Tuning an antibody against a DUF961 domain-containing protein

An exposed beta-sheet surface poses an awkward chemical problem. Aromatic and aliphatic side chains lie among charged ones and open backbone groups, so a binder must cover the greasy parts without stranding the polar parts away from water. Here that surface belongs to a DUF961 domain-containing protein from Eubacteriales, and the binder is an antibody Fv.

Target sequence: MSKLVGFRRFTSKKNGKDYCVAEVVTPFNQRELNAGAVGSKTEQVFMPENQYDLLKTSDIGKELQFDYELSGGRAYLVNVTVK

Starting antibody: VH: EVQLVESGGGLVQPGGSLRLSCAASGFTSSDSITNWVRQAPGKGLEWVGEIADYQPDDTTHYAESVKGRFTISRDDSKNSLYLQMNSLKTEDTAVYYCARLYFVYDSSSGRYRRQDPWGQGTTVTVSS VL: DIVMTQTPLSLSVTPGQPASISCKSSQSLVWSNGRSYLNWVLQKPGQSPQRLIYEASKRYSGVPDRFSGSGSGTDFTLKISRVEAEDVGVYYCMQTYGSYTFGQGTKLEIK

Computed backbone of the complex, before any changes:
């Protein structure tokens, strides 16, 4: 359900590591809607390390599918698919 | 393909310490969730804890039975994970396995797939 | 902790016949994405454990299609359509919804 609107690579000043961040527009969930949210939210999504080269300029405006693994009560983003 | 080898097991008295290692070879991705799982003699499997590196910082999580006594750490220069076990008890006697969940693109099938290799295990005996 | 209950705890099967193992969790394993975080693990005699099934019904690469998982929420089943000699071992259900917990195990033997 998330729509890609941008992405960027950067090196963190804190730890010196490279990252890739997707900028996405995502519908509010039901709890947020019940609390008065309107329209859509923007999110930054850290891409899995093996997918830093996945996104292309031609993918702007496409939907992304996010696959999560639950482990220890926490959700980890393990794969992104461009639709 | 990743292969895992545990080491560092042995005989230790109650109250002692041991450090187990989980060395990886053939690694193709840094993002993973690594778990320590133990099996007491003649018993089933019990989860010990995890370290996950799918975020900018590592996260760790432990079973209540070991929390505060066991610590998982990573040394990227040696492609290894460690389980530091302190204040050992007789109920910690087990074979300890590490297992690493990671994900790769499989060009032969054209699909994303998950991998879950386990090491051979290392035996810890806590006995007075 | 989420308690995982397996039945039966022991199963003896004639080669070529089907086998079925049940697993019940003390609470729902369905996350907000609609997926059930239930796994099946096999430990063959003298070997390390291996995962067979994730998300209740999805097979790991290299797992034969005679293994199938089903169920959602709190009730799950592993089926082996035609048991082979290499299938002997102990089968565990395992949840990853929270801190991992395993069922007690089901020992599969050949008659």
């Amino acid at each position: 359900m998330s729509k890609l609107v941008g992405f960027r690579r950067f090196t963190s000043k804190k730890n010196g590591k490279d990252y890739c961040v997707a900028e996405v527009v995502t519908p509010f969930n039901q709890r947020e809607l019940n609390a008065g949210a309107v329209g859509s939210k923007t999110e930054q999504v850290f891409m899995p390390e093996n997918q830093y080269d996945l996104l292309k300029t031609s993918d702007i405006g496409k939907e992304l599918q996010f696959d999560y693994e639950l482990s220890g009560g926490r959700a980890y983003l393990v794969n992104v698919t461009v639709k | 393909e990743v292969q895992l080898v545990e080491s560092g097991g042995g005989l230790v008295q109650p109250g002692g310490s041991l450090r187990l290692s989980c060395a990886a070879s053939g690694f193709t991705s840094s993002d993973s969730i690594t778990n320590w799982v133990r099996q007491a003699p003649g018993k089933g499997l019990e989860w010990v804890g995890e370290i996950a590196d799918y975020q900018p910082d590592d996260t760790t999580h432990y079973a209540e039975s070991v929390k505060g006594r066991f610590t998982i750490s990573r040394d990227d220069s040696k492609n290894s994970l460690y389980l530091q076990m302190n204040s050992l008890k007789t109920e910690d006697t087990a074979v300890y396995y590490c297992a690493r969940l990671y994900f790769v693109y499989d060009s032969s099938s054209g699909r994303y797939r998950r991998q879950d290799p386990w090491g051979q295990g290392t035996t810890v005996t806590v006995s007075s | 902790d989420i308690v995982m209950t397996q039945t039966p705890l022991s199963l003896s099967v004639t080669p070529g016949q089907p086998a079925s193992i049940s697993c019940k969790s003390s609470q729902s394993l369905v996350w907000s994405n609609g997926r059930s975080y239930l796994n099946w693990v096999l430990q063959k005699p003298g070997q390390s454990p291996q995962r067979l099934i994730y998300e209740a019904s999805k097979r790991y690469s290299g797992v034969p299609d005679r293994f199938s998982g089903s169920g959602s929420g709190t009730d799950f089943t592993l089926k082996i359509s035609r048991v082979e000699a290499e299938d002997v071992g102990v089968y565990y259900c395992m949840q990853t919804y929270g801190s991992y917990t395993f069922g007690q195990g089901t020992k599969l033997e050949i008659k």

All structures and binding effects described here are computed, not measured. The prefixes H: and L: mark the antibody's heavy and light chains, and residues without a prefix belong to the target. Numbering runs sequentially along each chain. Each candidate is built on the current lead, initially the starting antibody.

It would seem that L:Y37→H, in CDR-L1, leaves predicted affinity where it was. The tyrosine rests against L70 and hydrogen-bonds to the backbone of Y68, while the shorter histidine keeps only the L70 contact. A new salt bridge between H:D76 and K17 may help offset the loss. The mutation is not kept.

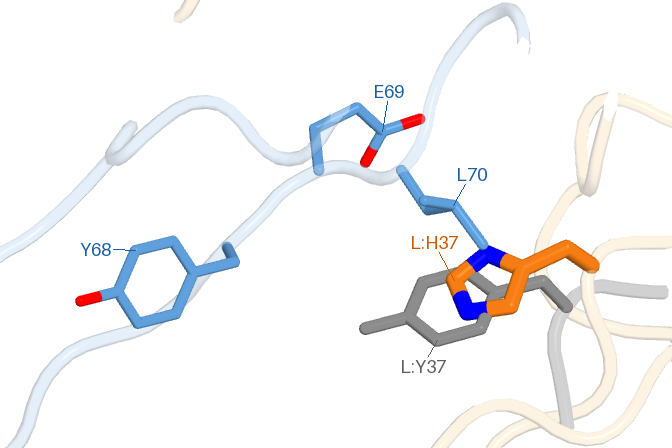
L:Y37→H beside Y68, E69 and L70, with the old side chain gray, the new one orange and target residues blue. These views use one predicted model apiece and draw its polar contacts as dashes; some don't hold up in repeat predictions, and the text doesn't count them.

It seems that the variant with H:I33→T, H:A52→E and L:S99→D binds about as strongly as the current lead in the prediction. Threonine in CDR-H1 retains Y76 but loses E69, glutamate in CDR-H2 trades Y76 for a salt bridge with R74, and L:D99 stays peripheral. The antibody shifts, and H:Y54 parts from V78. Gains and losses plausibly cancel, and the lead stands.

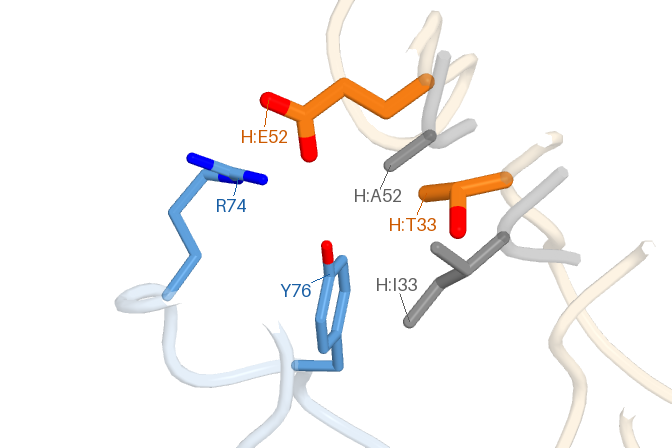
H:I33→T and H:A52→E near R74 and Y76, with the old antibody laid onto the new pose.

Status of H:I33→L, H:Q115→F and L:Y37→L: predicted affinity greatly diminished versus the current lead. Beforehand, H:I33 touches E69 and Y76, L:Y37 engages Y68 and L70, and H:Q115 has no stable partner. Leucine cannot reproduce the tyrosine's hydrogen bond, but the candidate cannot be placed reliably on the target, so the cause remains open. All three are discarded.

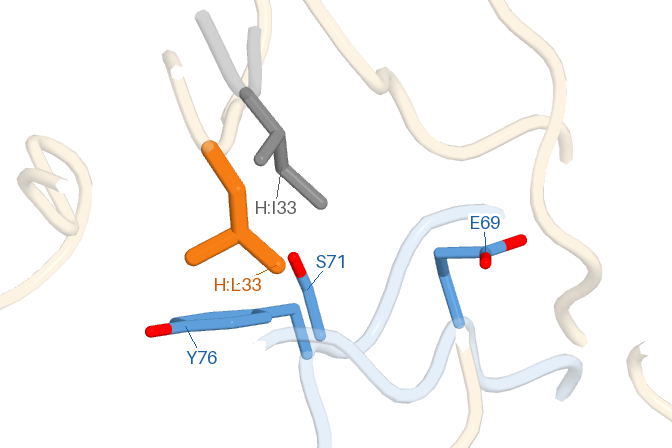
H:I33→L near E69, S71 and Y76, with the variant laid onto the earlier pose.

It would seem that H:A52→V leaves computed affinity unchanged. Valine meets Y76 as alanine does, but H:I33 and H:Y54 lose their hold on that ring, while CDR-H3 picks up contacts with N50 and N79. The extra bulk appears simply to redistribute the packing, and alanine stays.

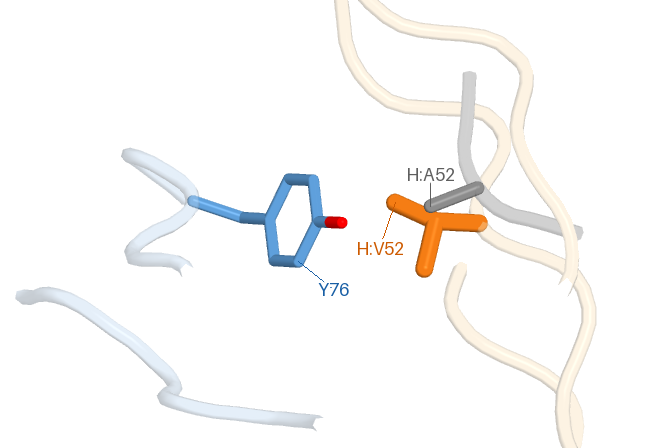
H:A52→V beside Y76.

The variant carrying H:Y54→I, L:W31→Y and L:T96→A is predicted to bind less strongly than the current lead. In the lead, H:Y54 covers Y76 and V78, L:W31 spreads over Y68, L70 and A75, and L:T96 skims the stretch from E69 to G72. Shrinking the tryptophan could cost hydrophobic coverage, although no dependable structure emerges to assign blame. The lead is retained.

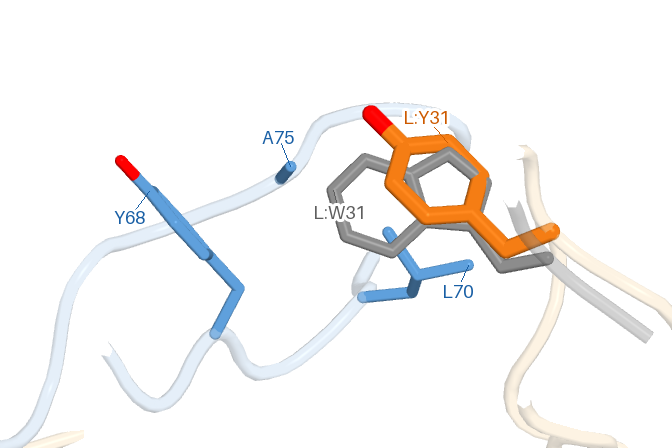
L:W31→Y with Y68, L70 and A75.

Status of H:S29→N: modelled affinity retained from the current lead. This CDR-H1 serine has no lasting contact, and asparagine only grazes E49. Exchanging small polar groups at the rim probably changes little, and the mutation is dropped.

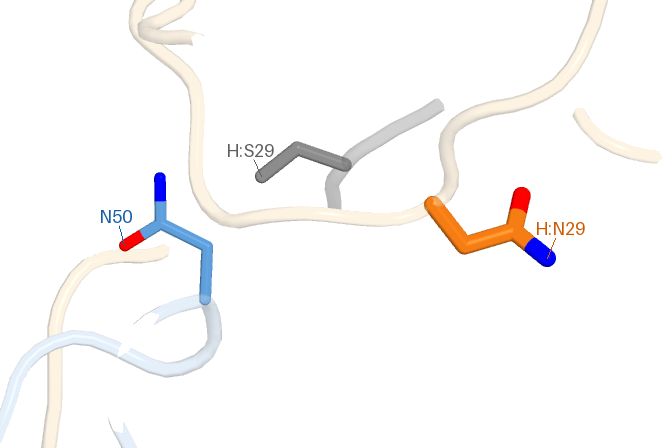
H:S29→N near N50.

It would seem that H:S30→I with H:Y112→F leaves predicted affinity level. Either residue at H:30 merely brushes E49. In CDR-H3, phenylalanine preserves the tyrosine's contact with N79 and adds V78, suggesting that the hydroxyl is dispensable in this setting. Neither mutation is adopted.

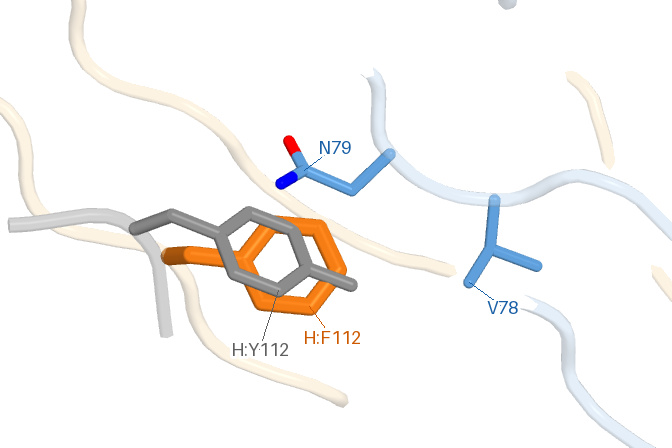
H:Y112→F beside V78 and N79.

It seems that the L:R35→K variant binds more strongly than the current lead, as modelled. The CDR-L1 arginine forms a salt bridge with D67, whereas lysine has no consistent partner here. Elsewhere, H:Q55 settles against Y19. These contacts do not readily explain the gain, but they show that a salt bridge need not be an asset. This candidate becomes the lead.

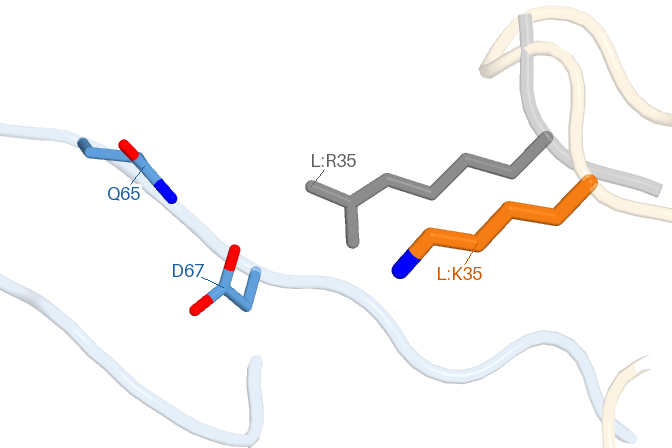
L:R35→K near Q65 and D67.

Status of H:Y105→R: predicted affinity improved over the current lead. The CDR-H3 tyrosine sits loosely near N50, Q51, L54 and N79. Arginine lies against Q51 and hydrogen-bonds to N79. A long, flexible hydrogen-bond donor may suit these amide side chains, at least as the loop sits in this candidate. The arginine is carried forward.

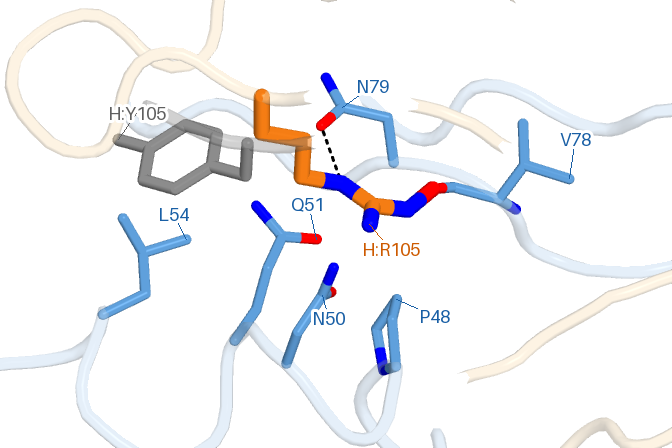
H:Y105→R among P48, N50, Q51, L54, V78 and N79.

It would seem that H:E50→G, H:Y112→P and L:T96→V together leave computed affinity far lower. Glycine gives up the glutamate's hydrogen bond to S71. Proline loses the tyrosine's hydrogen bond to D67 and its packing against D67 and N79. In CDR-L3, the backbone bond from L:96 to G72 disappears, as does the one from H:P56 to Y19 across the site. With losses so widespread, no single mutation can be blamed, and none is kept.

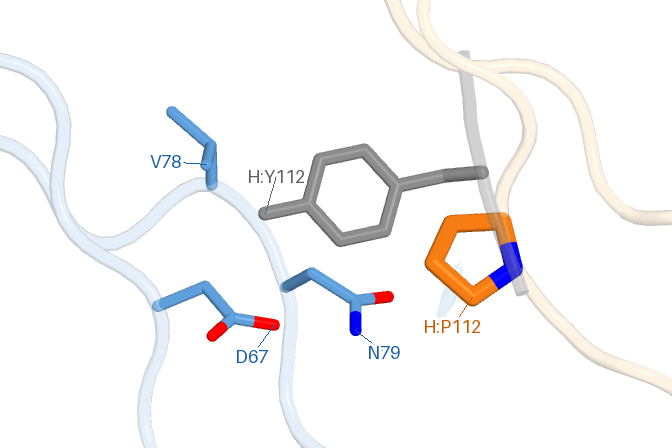
H:Y112→P with D67, V78 and N79.

The H:S109→R variant is expected to bind about as strongly as the current lead. Neither side chain at this CDR-H3 position engages the target, so the added charge presumably faces solvent. Contacts reshuffle around H:S29, H:Q55 and H:P56 without evident benefit, and serine remains.

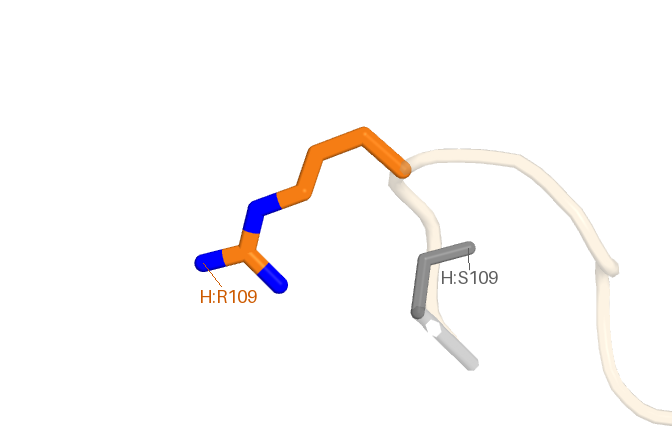
H:S109→R, with the old antibody laid onto the new pose and no target residue close enough to draw.

Status of H:D31→W with L:T96→L: predicted affinity diminished versus the current lead. The CDR-H1 aspartate hydrogen-bonds to the backbone of E49, despite their like charges. Tryptophan instead lies against Y19 and P48 and bonds to the backbone of M47, while L:L96 preserves the backbone link to G72. However, H:Q55 loses its contacts with Y19 and Y52. The large ring may displace a useful neighbor, though the leucine could also contribute. Both are rejected.

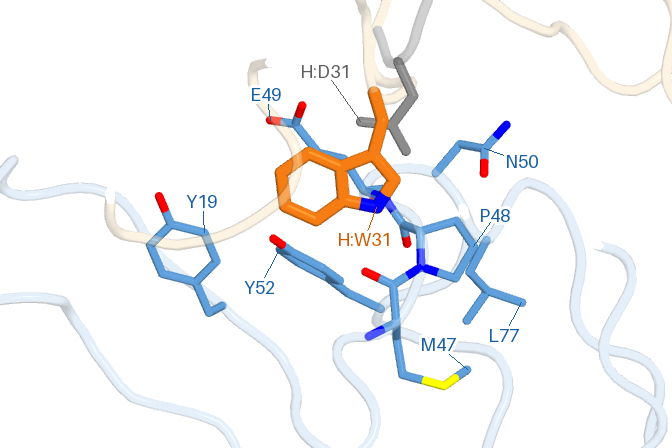
H:D31→W among Y19, M47, P48, E49, N50, Y52 and L77.

It would seem that H:Y54→F with H:D116→F leaves modelled affinity higher. In CDR-H2, phenylalanine still covers Y76 and V78, though no longer L77. Position H:116 in CDR-H3 makes no persistent contact before or after. Removing a hydroxyl beside a hydrophobic patch might ease burial, or H:F116 might influence the loop's shape, but the effects cannot be separated. Both enter the lead.

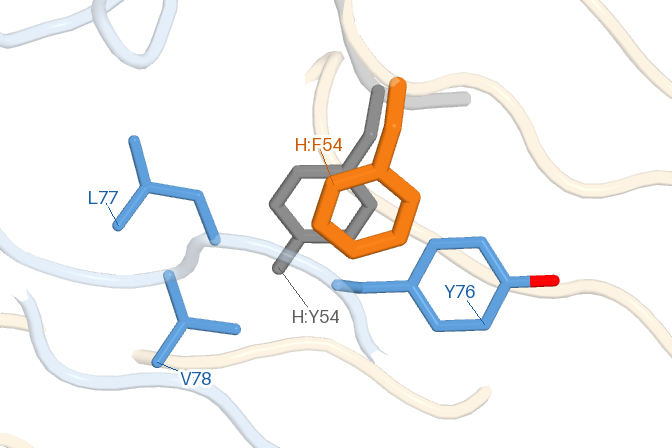
H:Y54→F beside Y76, L77 and V78.

It seems that the L:Y97→F variant matches the current lead in predicted binding. Both CDR-L3 residues lean on L70 and pair their backbone with that of G73. Neither interaction needs the hydroxyl, which likely explains the tolerance. Tyrosine stays.

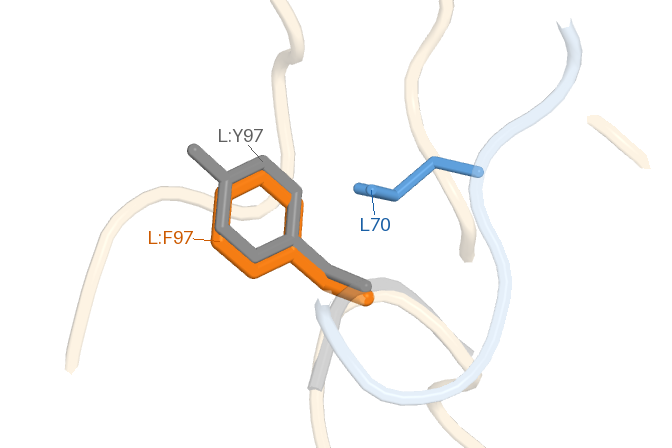
L:Y97→F beside L70.

Status of H:P56→L with H:R105→D: computed affinity sharply diminished versus the current lead. The proline touches F46 and hydrogen-bonds through its backbone to Y19, whereas leucine ends up against Y76. The arginine contacts Q51 and bonds to N50, N79 and the backbone of V78, all of which the short, acidic aspartate abandons. The antibody shifts, taking H:F54 off Y76 and V78. Either mutation could drive this rearrangement, and both are discarded.

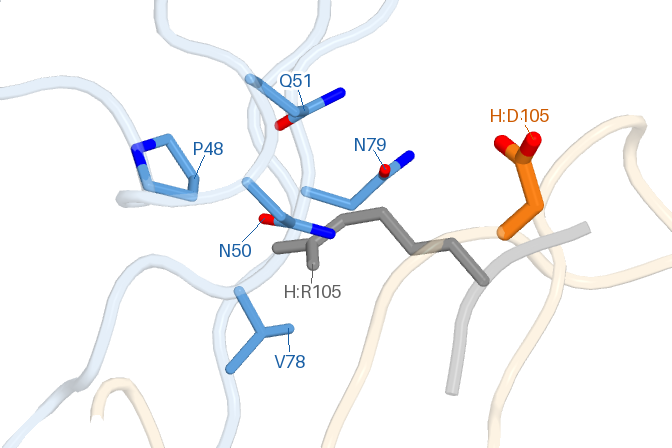
H:R105→D with P48, N50, Q51, V78 and N79.

It would seem that H:D53→I, H:F54→M and L:S99→Q together leave predicted affinity higher. Methionine keeps Y76 but releases V78, H:53 remains without a firm partner, and L:99 still only brushes G72. The new contacts arise nearby, where H:S29 bonds to E49, H:D31 closes against E49 and H:Q55 meets M47. The heavy-chain loops may therefore seat better, though no one mutation can take the credit. All three are carried forward.

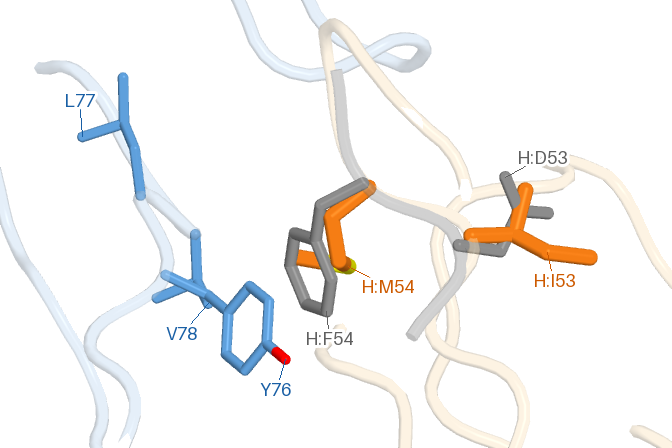
H:F54→M and H:D53→I near Y76, L77 and V78.

It seems that the H:R105→Y variant, which restores the original residue, binds about as strongly as the current lead in the prediction. By now the arginine holds only its hydrogen bond to N79, and tyrosine just reaches that residue. The earlier advantage of arginine thus appears to depend on its surroundings. The lead keeps H:R105.

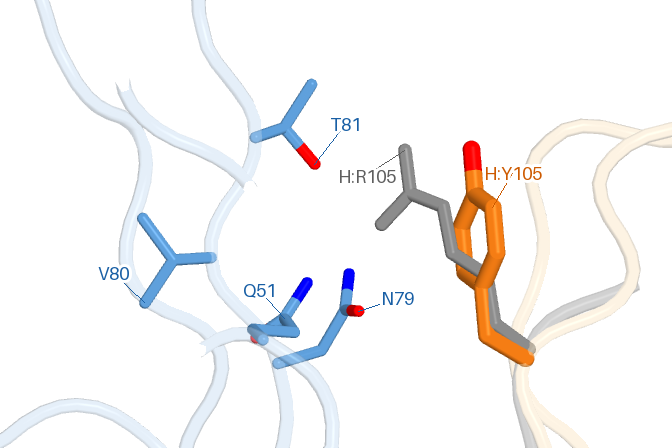
H:R105→Y near Q51, N79, V80 and T81.

The best design overall carries H:D53→I, H:Y54→M, H:Y105→R, H:D116→F, L:R35→K and L:S99→Q, and is predicted to bind far better than the starting antibody.

Final antibody: VH: EVQLVESGGGLVQPGGSLRLSCAASGFTSSDSITNWVRQAPGKGLEWVGEIAIMQPDDTTHYAESVKGRFTISRDDSKNSLYLQMNSLKTEDTAVYYCARLYFVRDSSSGRYRRQFPWGQGTTVTVSS VL: DIVMTQTPLSLSVTPGQPASISCKSSQSLVWSNGKSYLNWVLQKPGQSPQRLIYEASKRYSGVPDRFSGSGSGTDFTLKISRVEAEDVGVYYCMQTYGQYTFGQGTKLEIK

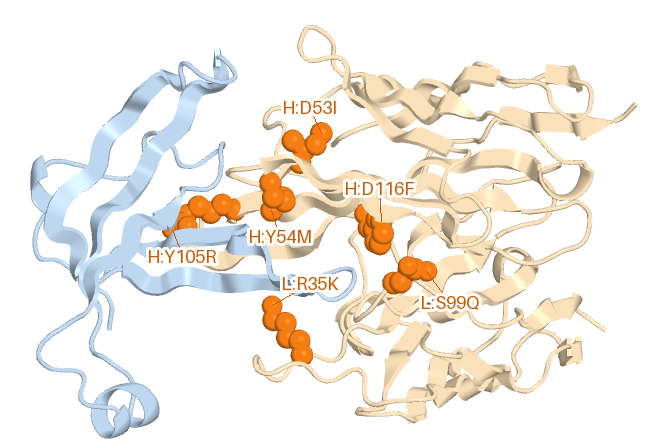
The whole final complex, with the target pale blue, the antibody pale orange and side chains that differ from the start as orange spheres.

The predictions favor a binder that covers the target's hydrophobic patches with nonpolar side chains. In the confidently modelled final complex, the rings of L:W31, L:Y37 and L:Y97 surround L70, while H:I33, H:A52 and H:M54 gather on Y76, and H:F103 and H:Y112 cover V78. Phenylalanine is tolerated at L:97 and H:112 where tried, and both phenylalanine and methionine at H:54 appear in improved combinations.

Around these patches, the predictions favor well-placed polar partners. H:S29, H:S30 and H:D31 hydrogen-bond to E49, the backbone of H:P56 holds Y19, and the CDR-L3 backbone pairs with G72 and G73. The acidic H:E50 and H:D58 meet the target's R74 and K17. Lysine is preferred to arginine at L:35, where it ultimately pairs with E69, and H:105 accepts arginine or tyrosine in the final setting.

The predictions disfavor combinations that shrink or remove the rings at L:31, L:37 or H:112, put a bulky ring at H:31, or replace H:P56 while making H:105 acidic. Every candidate that replaces L:T96 also falls behind. Each of these warnings comes from mutations made together, so it applies most firmly to the combination as a whole.